# Mutating a nanobody against a STAS domain protein

The target was a STAS domain-containing protein from Bacteroidota, and its sequence may represent one domain of the full protein. The binder was a nanobody (VHH).

Target sequence: MKIKNENILLVPSKIKGEKKINITLRNELTIYSIESVKDKIFDAVKDYEQIIFDIKDVKNMDLSFVQLLYSVKITADTLNKKISFNVNLSDDIKTLFTNSDLSKVLI

Starting nanobody: QVQLQESGGGLVQPGGSLRLSCAASGTGNTILMMGWYRQAPGKERELVASIALGGNTNYAESVEGRFTISRDNVKNTLYLQMNSLKPEDTAMYYCRDIFSDSWGQGTQVTVSS

Here is the predicted structure of the unmutated complex.
Amino acid sequence: MKIKNENILLVPSKIKGEKKINITLRNELTIYSIESVKDKIFDAVKDYEQIIFDIKDVKNMDLSFVQLLYSVKITADTLNKKISFNVNLSDDIKTLFTNSDLSKVLI
Amino acid sequence: QVQLQESGGGLVQPGGSLRLSCAASGTGNTILMMGWYRQAPGKERELVASIALGGNTNYAESVEGRFTISRDNVKNTLYLQMNSLKPEDTAMYYCRDIFSDSWGQGTQVTVSS
């Protein structure tokens, strides 16, 4: 039985009055996982003043998830929220972007 | 941590072309999306074009069909080919690693007769 949050971990700051949240994204970051994480991410952007993403230990990632992250970035900027991204993708994942023809999905 | 250095700006006549380059160096984060922004005197900085790691691009309406963004993932270099330049393209052009909010120092593009 898989835990529904294996791709996302949300850790609010424990300091009272500090509206800061750390969001770890890992494992499967693709079109197949967007629905399970997107509402949690956008709720965090609404509810917090500072949002820090750590993107690591990624086993799969596609362009659809990058587009989600861009939408999150634009939303946070529009709302004048502090948002940052620490992105550490393995060479295997970077190779998926290089070797896969993601343009065929968009044509 | 990422360092961005633009080059390729200059003075050009209307209808001319320029190619901007942005070398990205440093360690750490994977660069998921890069962009070119510009700021004319007295105006806000605006997105000109962006490109994701997988090659997907987006362009401001004012430059679509004239400018082409591209990216060399081996060299970690971002390019902007600017054709059919107009006086309204005159601005300081900045390279950005979008997700880290890292900016270059900018390169001036001036289009005048």

Residues are numbered sequentially along each chain, not by an antibody scheme. All structures and outcomes were computed from models of the interface rather than measured.

The site spanned helices, strands and loops of the target. In the starting model, the nanobody's first binding loop, CDR1, lay along the strand carrying target Asn86 and Val87. CDR2 met the hydrophobic target residues Leu63 and Phe97, while CDR3 covered target Leu69, Tyr70 and Phe85 and formed a salt bridge with target Lys73. Each variant was made from, and compared with, the current lead, which was initially the starting nanobody.

## 1. Phe99Gly

With Phe99Gly in CDR3, computed binding went down sharply. The binder's phenylalanine had rested against target Leu69, Tyr70 and Phe85, a nonpolar patch well suited to an aromatic ring. With glycine, the nanobody could not be placed reliably on the target. Removing the side chain probably left this patch uncovered and made the loop more flexible.

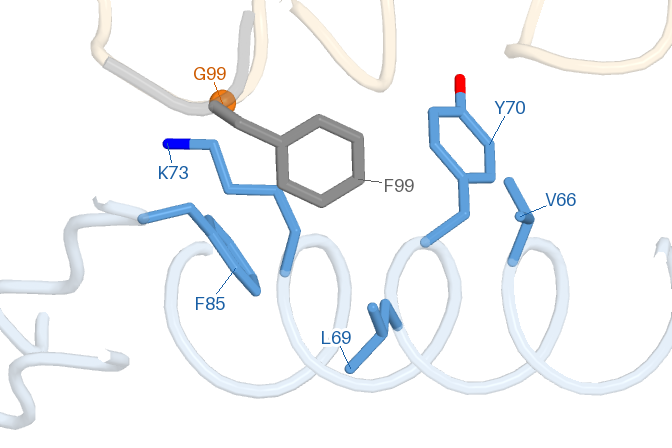
Phe99Gly, with the old residue in gray, the new one in orange, and target residues including Leu69, Tyr70 and Phe85 in blue. Each close-up shows one of several predicted models, with close polar atoms joined by dashes; the description keeps to bonds found in a majority of the models.

## 2. Asn29Tyr and Phe99Met

Pairing Asn29Tyr in CDR1 with Phe99Met in CDR3 had a negative predicted effect. Binder Asn29 had touched target Asn86 and hydrogen-bonded to the backbone of target Val87. The variant's binding geometry was uncertain. Tyrosine may have been unable to reproduce the amide's hydrogen bond, and flexible methionine may have replaced the ring poorly, but their effects could not be separated.

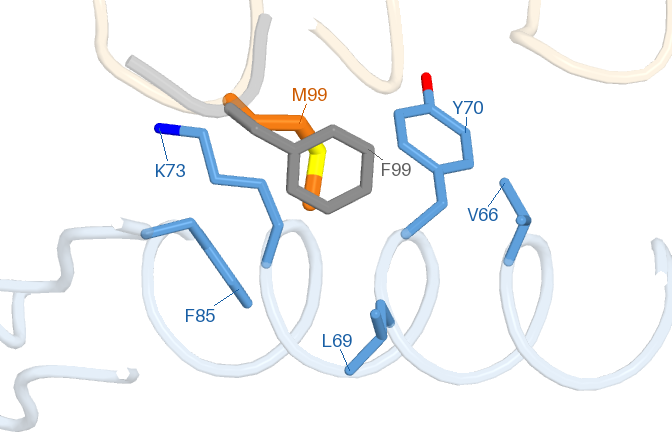
Phe99Met beside target Leu69, Tyr70 and Phe85.

## 3. Thr30Trp

The CDR1 mutation Thr30Trp was computed to be unfavorable. Binder Thr30 had made a backbone-to-backbone hydrogen bond with target Val87 and another hydrogen bond to the backbone of target Leu89, while packing against both residues and target Lys94. Tryptophan still reached Leu89 and Lys94, but the hydrogen bonds and the Val87 contact disappeared, and the nanobody shifted. The bulky indole apparently disturbed the close approach that backbone pairing requires.

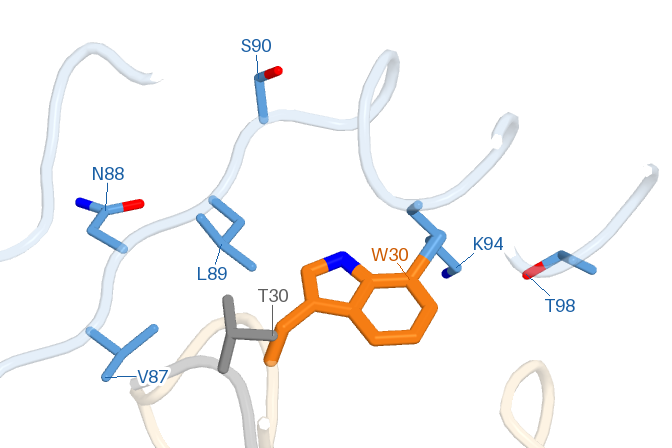
Thr30Trp beside target Val87, Leu89 and Lys94.

## 4. Thr30Tyr, Ile98Val and Phe99Met

A variant combining Thr30Tyr in CDR1 with Ile98Val and Phe99Met in CDR3 came out behind in the prediction. It altered the threonine bonded to the target backbone, the isoleucine against target Tyr70 and the neighboring aromatic ring. No dependable model of the complex emerged. Losing Thr30 or Phe99 was a plausible cause, given the earlier variants, and the effect of the valine remained unknown.

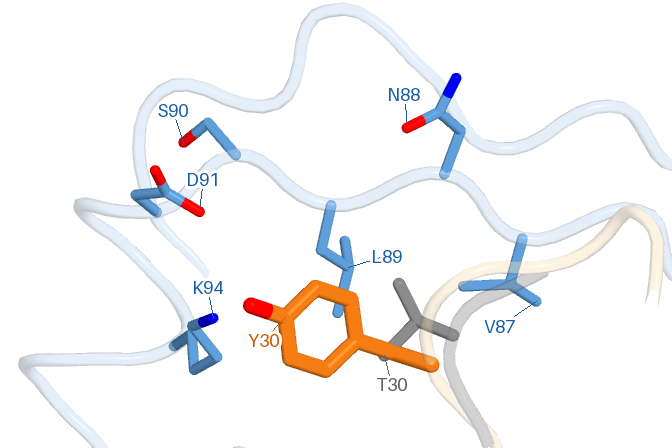
Thr30Tyr near target Val87, Asn88, Leu89 and Lys94.

## 5. Leu32Asp

Leu32Asp in CDR1 made predicted binding much weaker. The binder's leucine had lain against target Val87, a pairing of hydrocarbon side chains, and the variant had no well-defined position on the target. A carboxylate is costly to remove from water without a polar partner, so aspartate was probably a poor match for this surface.

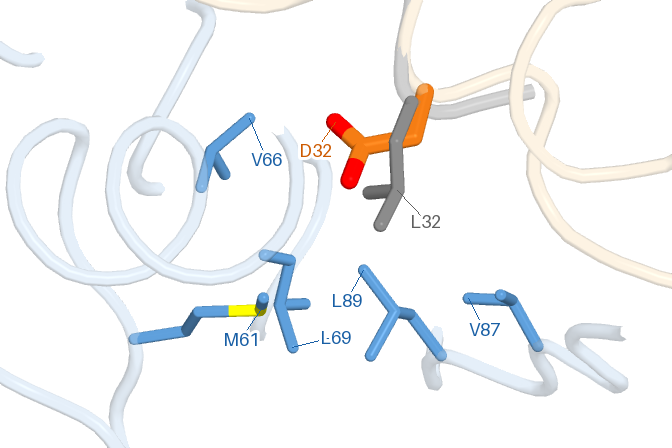
Leu32Asp, laid onto the earlier design's pose, near target Met61, Val87 and Leu89.

## 6. Ile98Asn and Phe99Leu

The adjacent CDR3 mutations Ile98Asn and Phe99Leu had a strongly negative predicted effect. Both original residues had contacted target Tyr70, but the new model was too uncertain to assign contacts. Asparagine introduced a polar amide, while leucine stayed hydrophobic but lacked the broad face of a ring. Either change, or both, could have loosened the packing around that tyrosine.

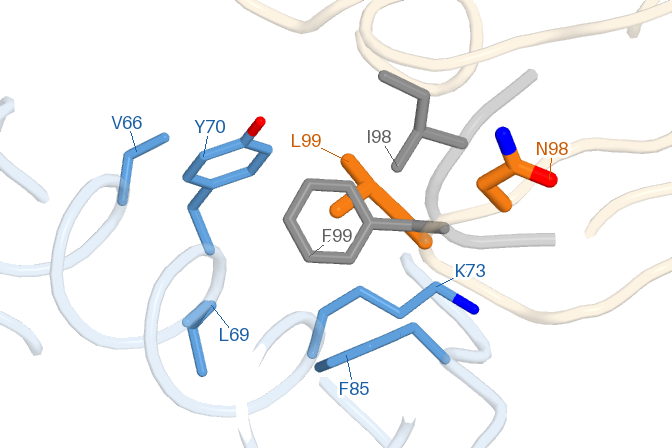
Ile98Asn and Phe99Leu beside target Leu69, Tyr70, Lys73 and Phe85.

## 7. Ala52Thr and Ile98Val

Computed binding went up with Ala52Thr in CDR2 and Ile98Val in CDR3. Binder Ala52 had only grazed target Leu63, and threonine extended this light contact to target Val66 and Ile107. Binder Val98 preserved the packing against target Tyr70 and also met target Lys73.

Threonine added a little bulk at the interface, while valine kept the branched, nonpolar character of isoleucine. Either could have improved the fit. Both mutations were carried forward in what became the current lead.

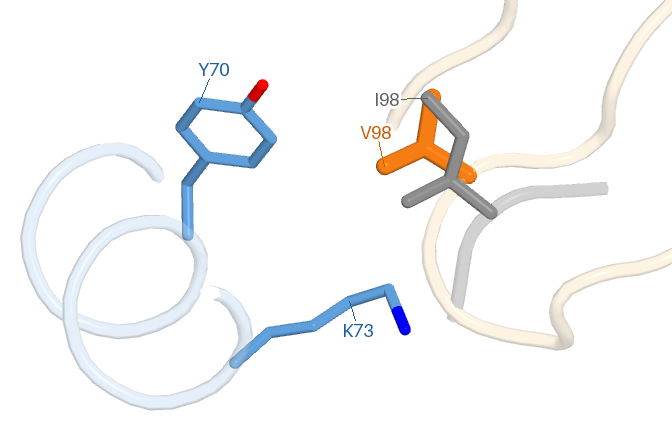
Ile98Val beside target Tyr70 and Lys73.

## 8. Leu32Tyr and Phe99Met

Leu32Tyr in CDR1 together with Phe99Met in CDR3 was computed to be highly unfavorable. In the current lead, binder Leu32 contacted target Met61 and Val87, and binder Phe99 contacted target Leu69, Tyr70, Lys73 and Phe85. The variant could not be positioned with confidence. Tyrosine may have been too large for the leucine's space. Phe99Met had again appeared in a losing variant, although it was never tested alone.

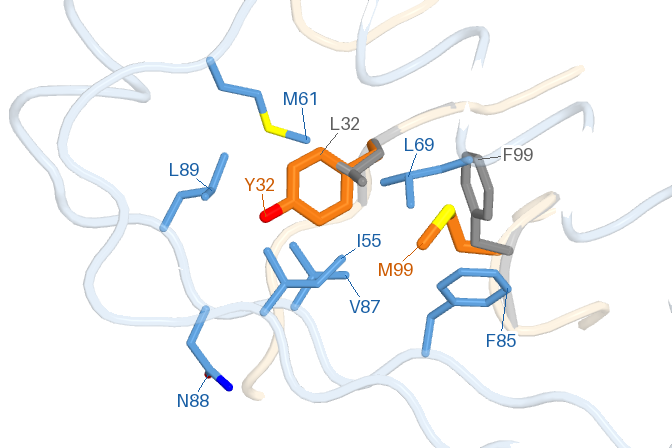
Leu32Tyr and Phe99Met, laid onto the earlier design's pose, near target Met61, Leu69, Phe85 and Val87.

## 9. Val98Asp

After the CDR3 mutation Val98Asp, computed binding fell steeply. The binder's valine had packed against target Tyr70 and Lys73, and no reliable arrangement was found with aspartate. An acid beside a lysine might suggest a salt bridge, but much of a lysine side chain is hydrocarbon. Nonpolar contact with that chain and the tyrosine ring probably mattered more here than charge pairing.

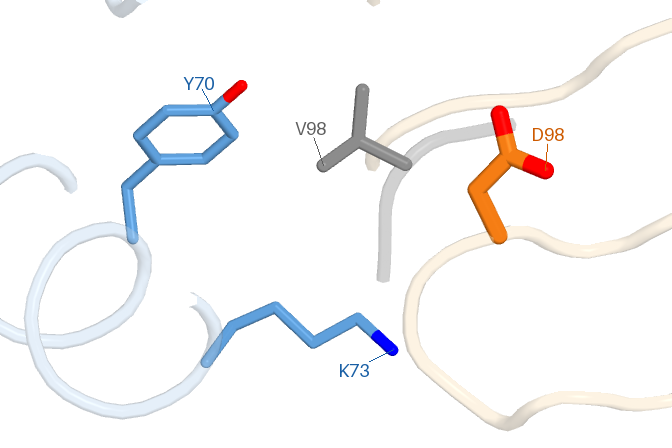
Val98Asp beside target Tyr70 and Lys73.

## 10. Leu53His, Gly55Arg and Asn56Leu

The CDR2 variant carrying Leu53His, Gly55Arg and Asn56Leu came out far behind in the prediction. Binder Leu53 had rested on target Phe97 and binder Asn56 on target Leu63, while binder Gly55 had brushed target Ser103 and Ile107. The new contacts could not be established. A more polar residue against Phe97, or a long charged one in place of glycine, might have disrupted the loop, but no single mutation could be blamed.

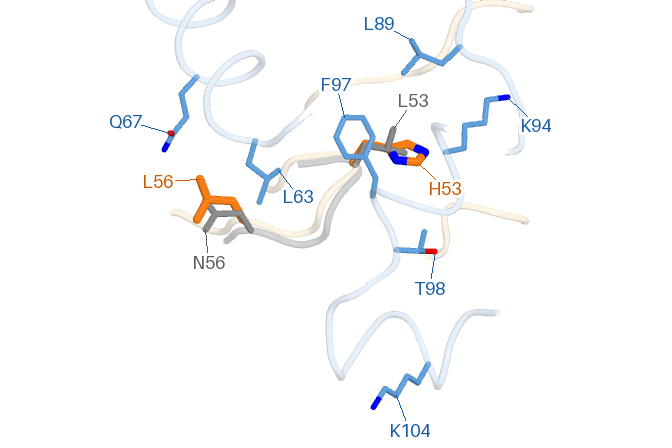
Leu53His and Asn56Leu near target Leu63, Gln67, Lys94 and Phe97.

## 11. Thr30Asn

Predicted binding was much weaker with Thr30Asn in CDR1. The threonine's hydrogen bonds to target Val87 and Leu89 gave way to a complex of uncertain geometry. Because asparagine is also fairly small and polar, excess bulk could hardly explain both this result and that of Thr30Trp. The position more likely depended on threonine's particular branched shape and hydroxyl placement.

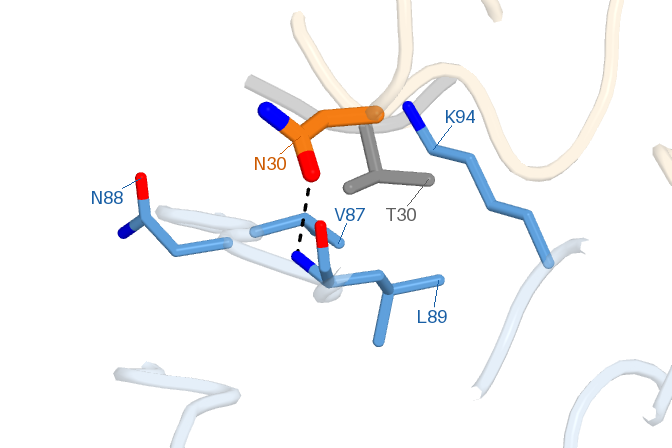
Thr30Asn beside target Val87, Asn88, Leu89 and Lys94.

## 12. Met33Phe, Val98Ile and Phe99Thr

Combining Met33Phe in CDR1 with Val98Ile and Phe99Thr in CDR3 sent computed binding far down. Binder Phe33 kept the methionine's contact with target Tyr70 and added target Leu69. However, binder Ile98 retained only target Lys73, and binder Thr99 only target Phe85.

The nanobody also moved, so that its Asn29 lost target Asn86 and the hydrogen bond to Val87, and its Asn56 left target Leu63. A new ring at position 33 apparently could not compensate for the reduced CDR3 packing, and the disturbance reached the other loops.

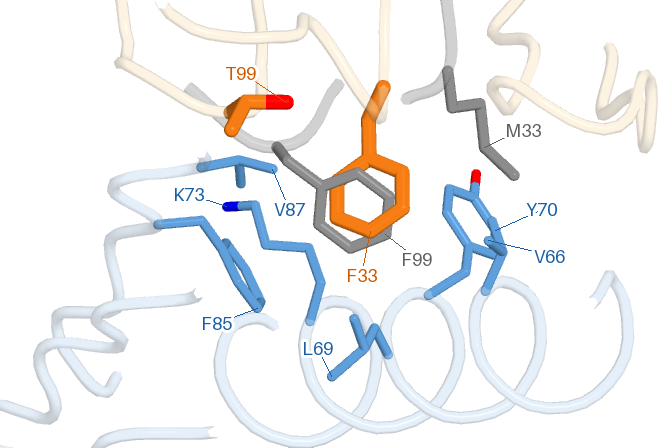
Met33Phe and Phe99Thr near target Leu69, Tyr70, Lys73 and Phe85.

## 13. Asn29Gln

The predicted effect of Asn29Gln in CDR1 was positive. Like asparagine, glutamine lay against target Asn86 and hydrogen-bonded to the backbone of target Val87. The unchanged contacts did not explain the gain, although the extra methylene may have allowed a more relaxed geometry. This variant became the current lead.

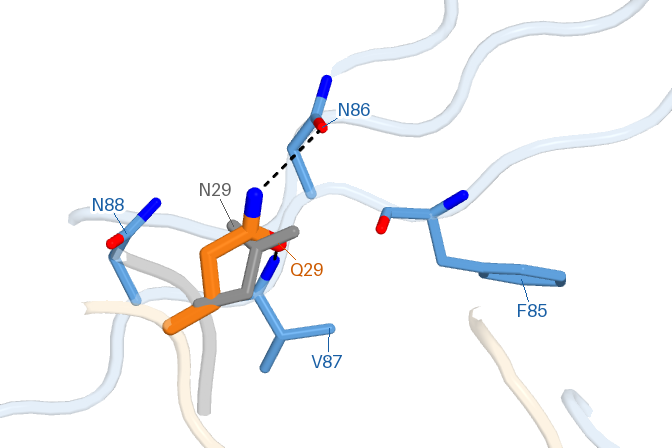
Asn29Gln beside target Phe85, Asn86, Val87 and Asn88.

## 14. Leu53Tyr and Gly54Ser

Leu53Tyr and Gly54Ser, both in CDR2, gave weaker predicted binding. Binder Tyr53 kept the contact with target Phe97 and added target Lys94. Binder Ser54 packed against Phe97, which glycine had only skimmed. The added contacts did not account for the loss, though placing hydroxyl groups near a nonpolar surface may have carried a cost.

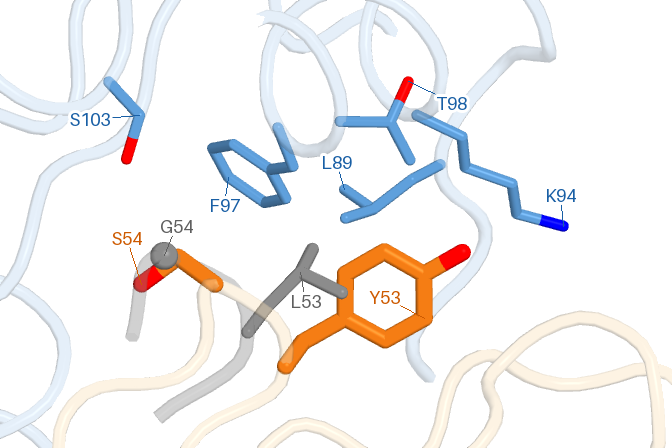
Leu53Tyr and Gly54Ser near target Lys94, Phe97 and Thr98.

## 15. Val98Ala

Val98Ala in CDR3 was computed to be strongly unfavorable. Valine had bridged target Tyr70 and Lys73, whereas the alanine variant lacked a trustworthy placement. A lone methyl group was probably too short to maintain that packing. Taken with Val98Asp, the result suggested that the position needed sufficient bulk as well as nonpolar character.

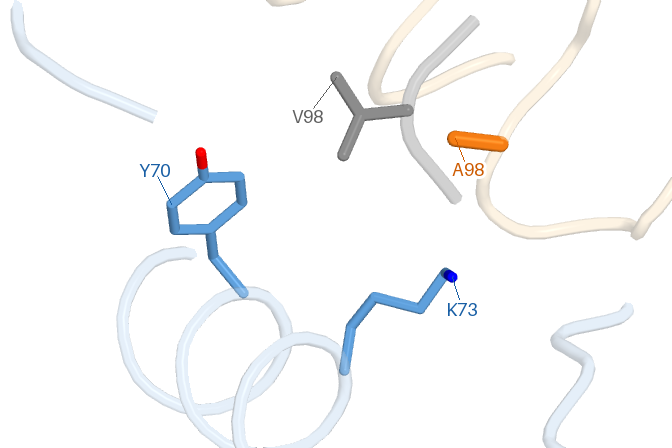
Val98Ala beside target Tyr70 and Lys73.

## 16. Met33Leu

With Met33Leu in CDR1, computed binding went down. Both side chains contacted target Tyr70, so the contacts offered no clear explanation. Unbranched methionine, with its polarizable sulfur, may have conformed to the aromatic ring better than leucine did.

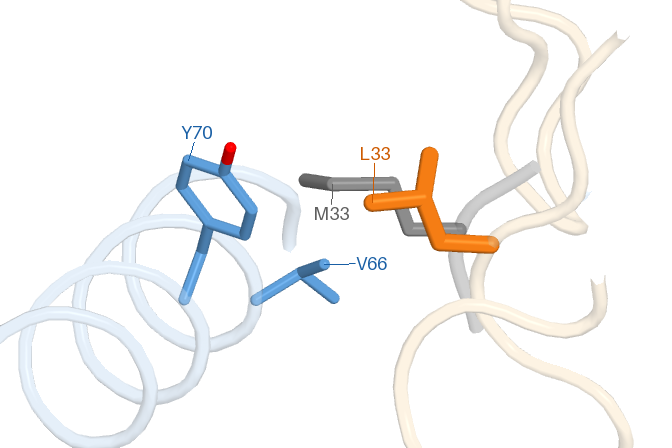
Met33Leu beside target Val66 and Tyr70.

## 17. Gly54Met

Gly54Met in CDR2 made predicted binding stronger. Where glycine had scarcely reached target Phe97, methionine packed against it and against target Met61, Asp62, Leu63 and Val66. The long, flexible side chain appeared to fill a largely hydrophobic space that had been vacant. The serine tried earlier alongside Leu53Tyr was shorter and polar, and had packed only against Phe97. Met54 was retained in the current lead.

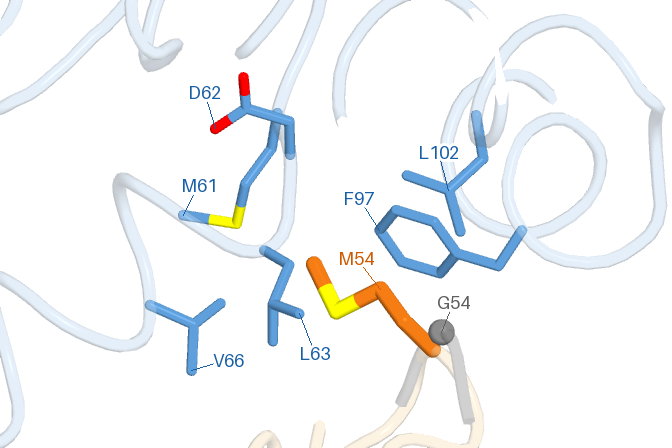
Gly54Met among target Met61, Asp62, Leu63, Val66 and Phe97.

## 18. Ile51Met, Leu53Ile and Val98Ile

The variant with Ile51Met and Leu53Ile in CDR2 and Val98Ile in CDR3 came out ahead in the prediction. Binder residue 51 made no lasting target contact before or after. Binder Ile53 stayed against target Phe97, and binder Ile98, a return to the starting residue, kept target Tyr70 and Lys73. Meanwhile, binder Thr52 gained packing against target Val66, perhaps through a small adjustment of CDR2. The gain could not be assigned to any one mutation, and all three were kept.

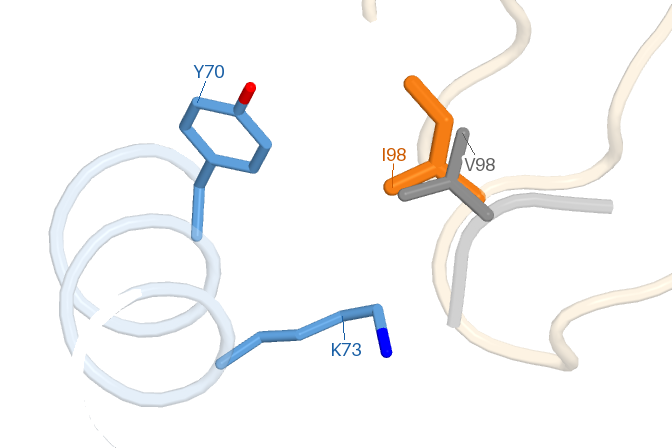
Val98Ile beside target Tyr70 and Lys73.

## The final design

Variant 18 was the best design overall, with predicted binding far stronger than that of the starting nanobody.

Final sequence: QVQLQESGGGLVQPGGSLRLSCAASGTGQTILMMGWYRQAPGKERELVASMTIMGNTNYAESVEGRFTISRDNVKNTLYLQMNSLKPEDTAMYYCRDIFSDSWGQGTQVTVSS

It differed from the start by Asn29Gln, Ile51Met, Ala52Thr, Leu53Ile and Gly54Met. Its interface was modelled with confidence and included the framework, where binder Arg71 formed a salt bridge with target Asp101 and binder Asn73 touched target Thr98.

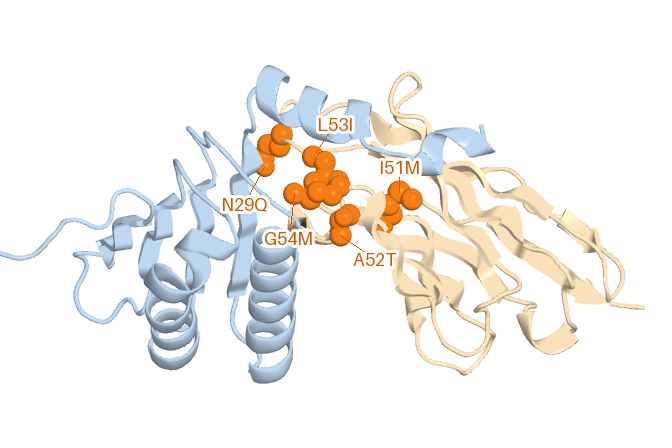
The final complex, with the target in pale blue, the binder in pale orange and the side chains that differ from the start as orange spheres.

## What the target wanted from a binder

Along the target strand, the predictions favored hydrogen bonds from CDR1 to the backbone. Glutamine was preferred to asparagine at binder position 29, and threonine at position 30 outperformed both tryptophan and asparagine. Beside these polar residues, the favored designs kept Leu32 against target Val87 and Met33 against target Tyr70.

In CDR3, the predictions favored phenylalanine at position 99 over target Leu69, Tyr70 and Phe85, with valine or isoleucine at position 98. Every variant that replaced Phe99 fell behind, although only glycine was tested alone. The salt bridge from binder Asp101 to target Lys73 was present at both the start and the end, but its contribution was untested.

CDR2 offered room for additional packing. The best model had threonine at position 52 against target Leu63 and Val66, a branched aliphatic residue at 53 against target Phe97, and methionine at 54 reaching across these same residues.

The predictions argued against acidic residues at binder positions 32 and 98, very small residues at 98 and 99, and bulky rings at 30. Overall, they favored preserving the backbone hydrogen bonds and the aromatic packing while extending nonpolar contact from CDR2.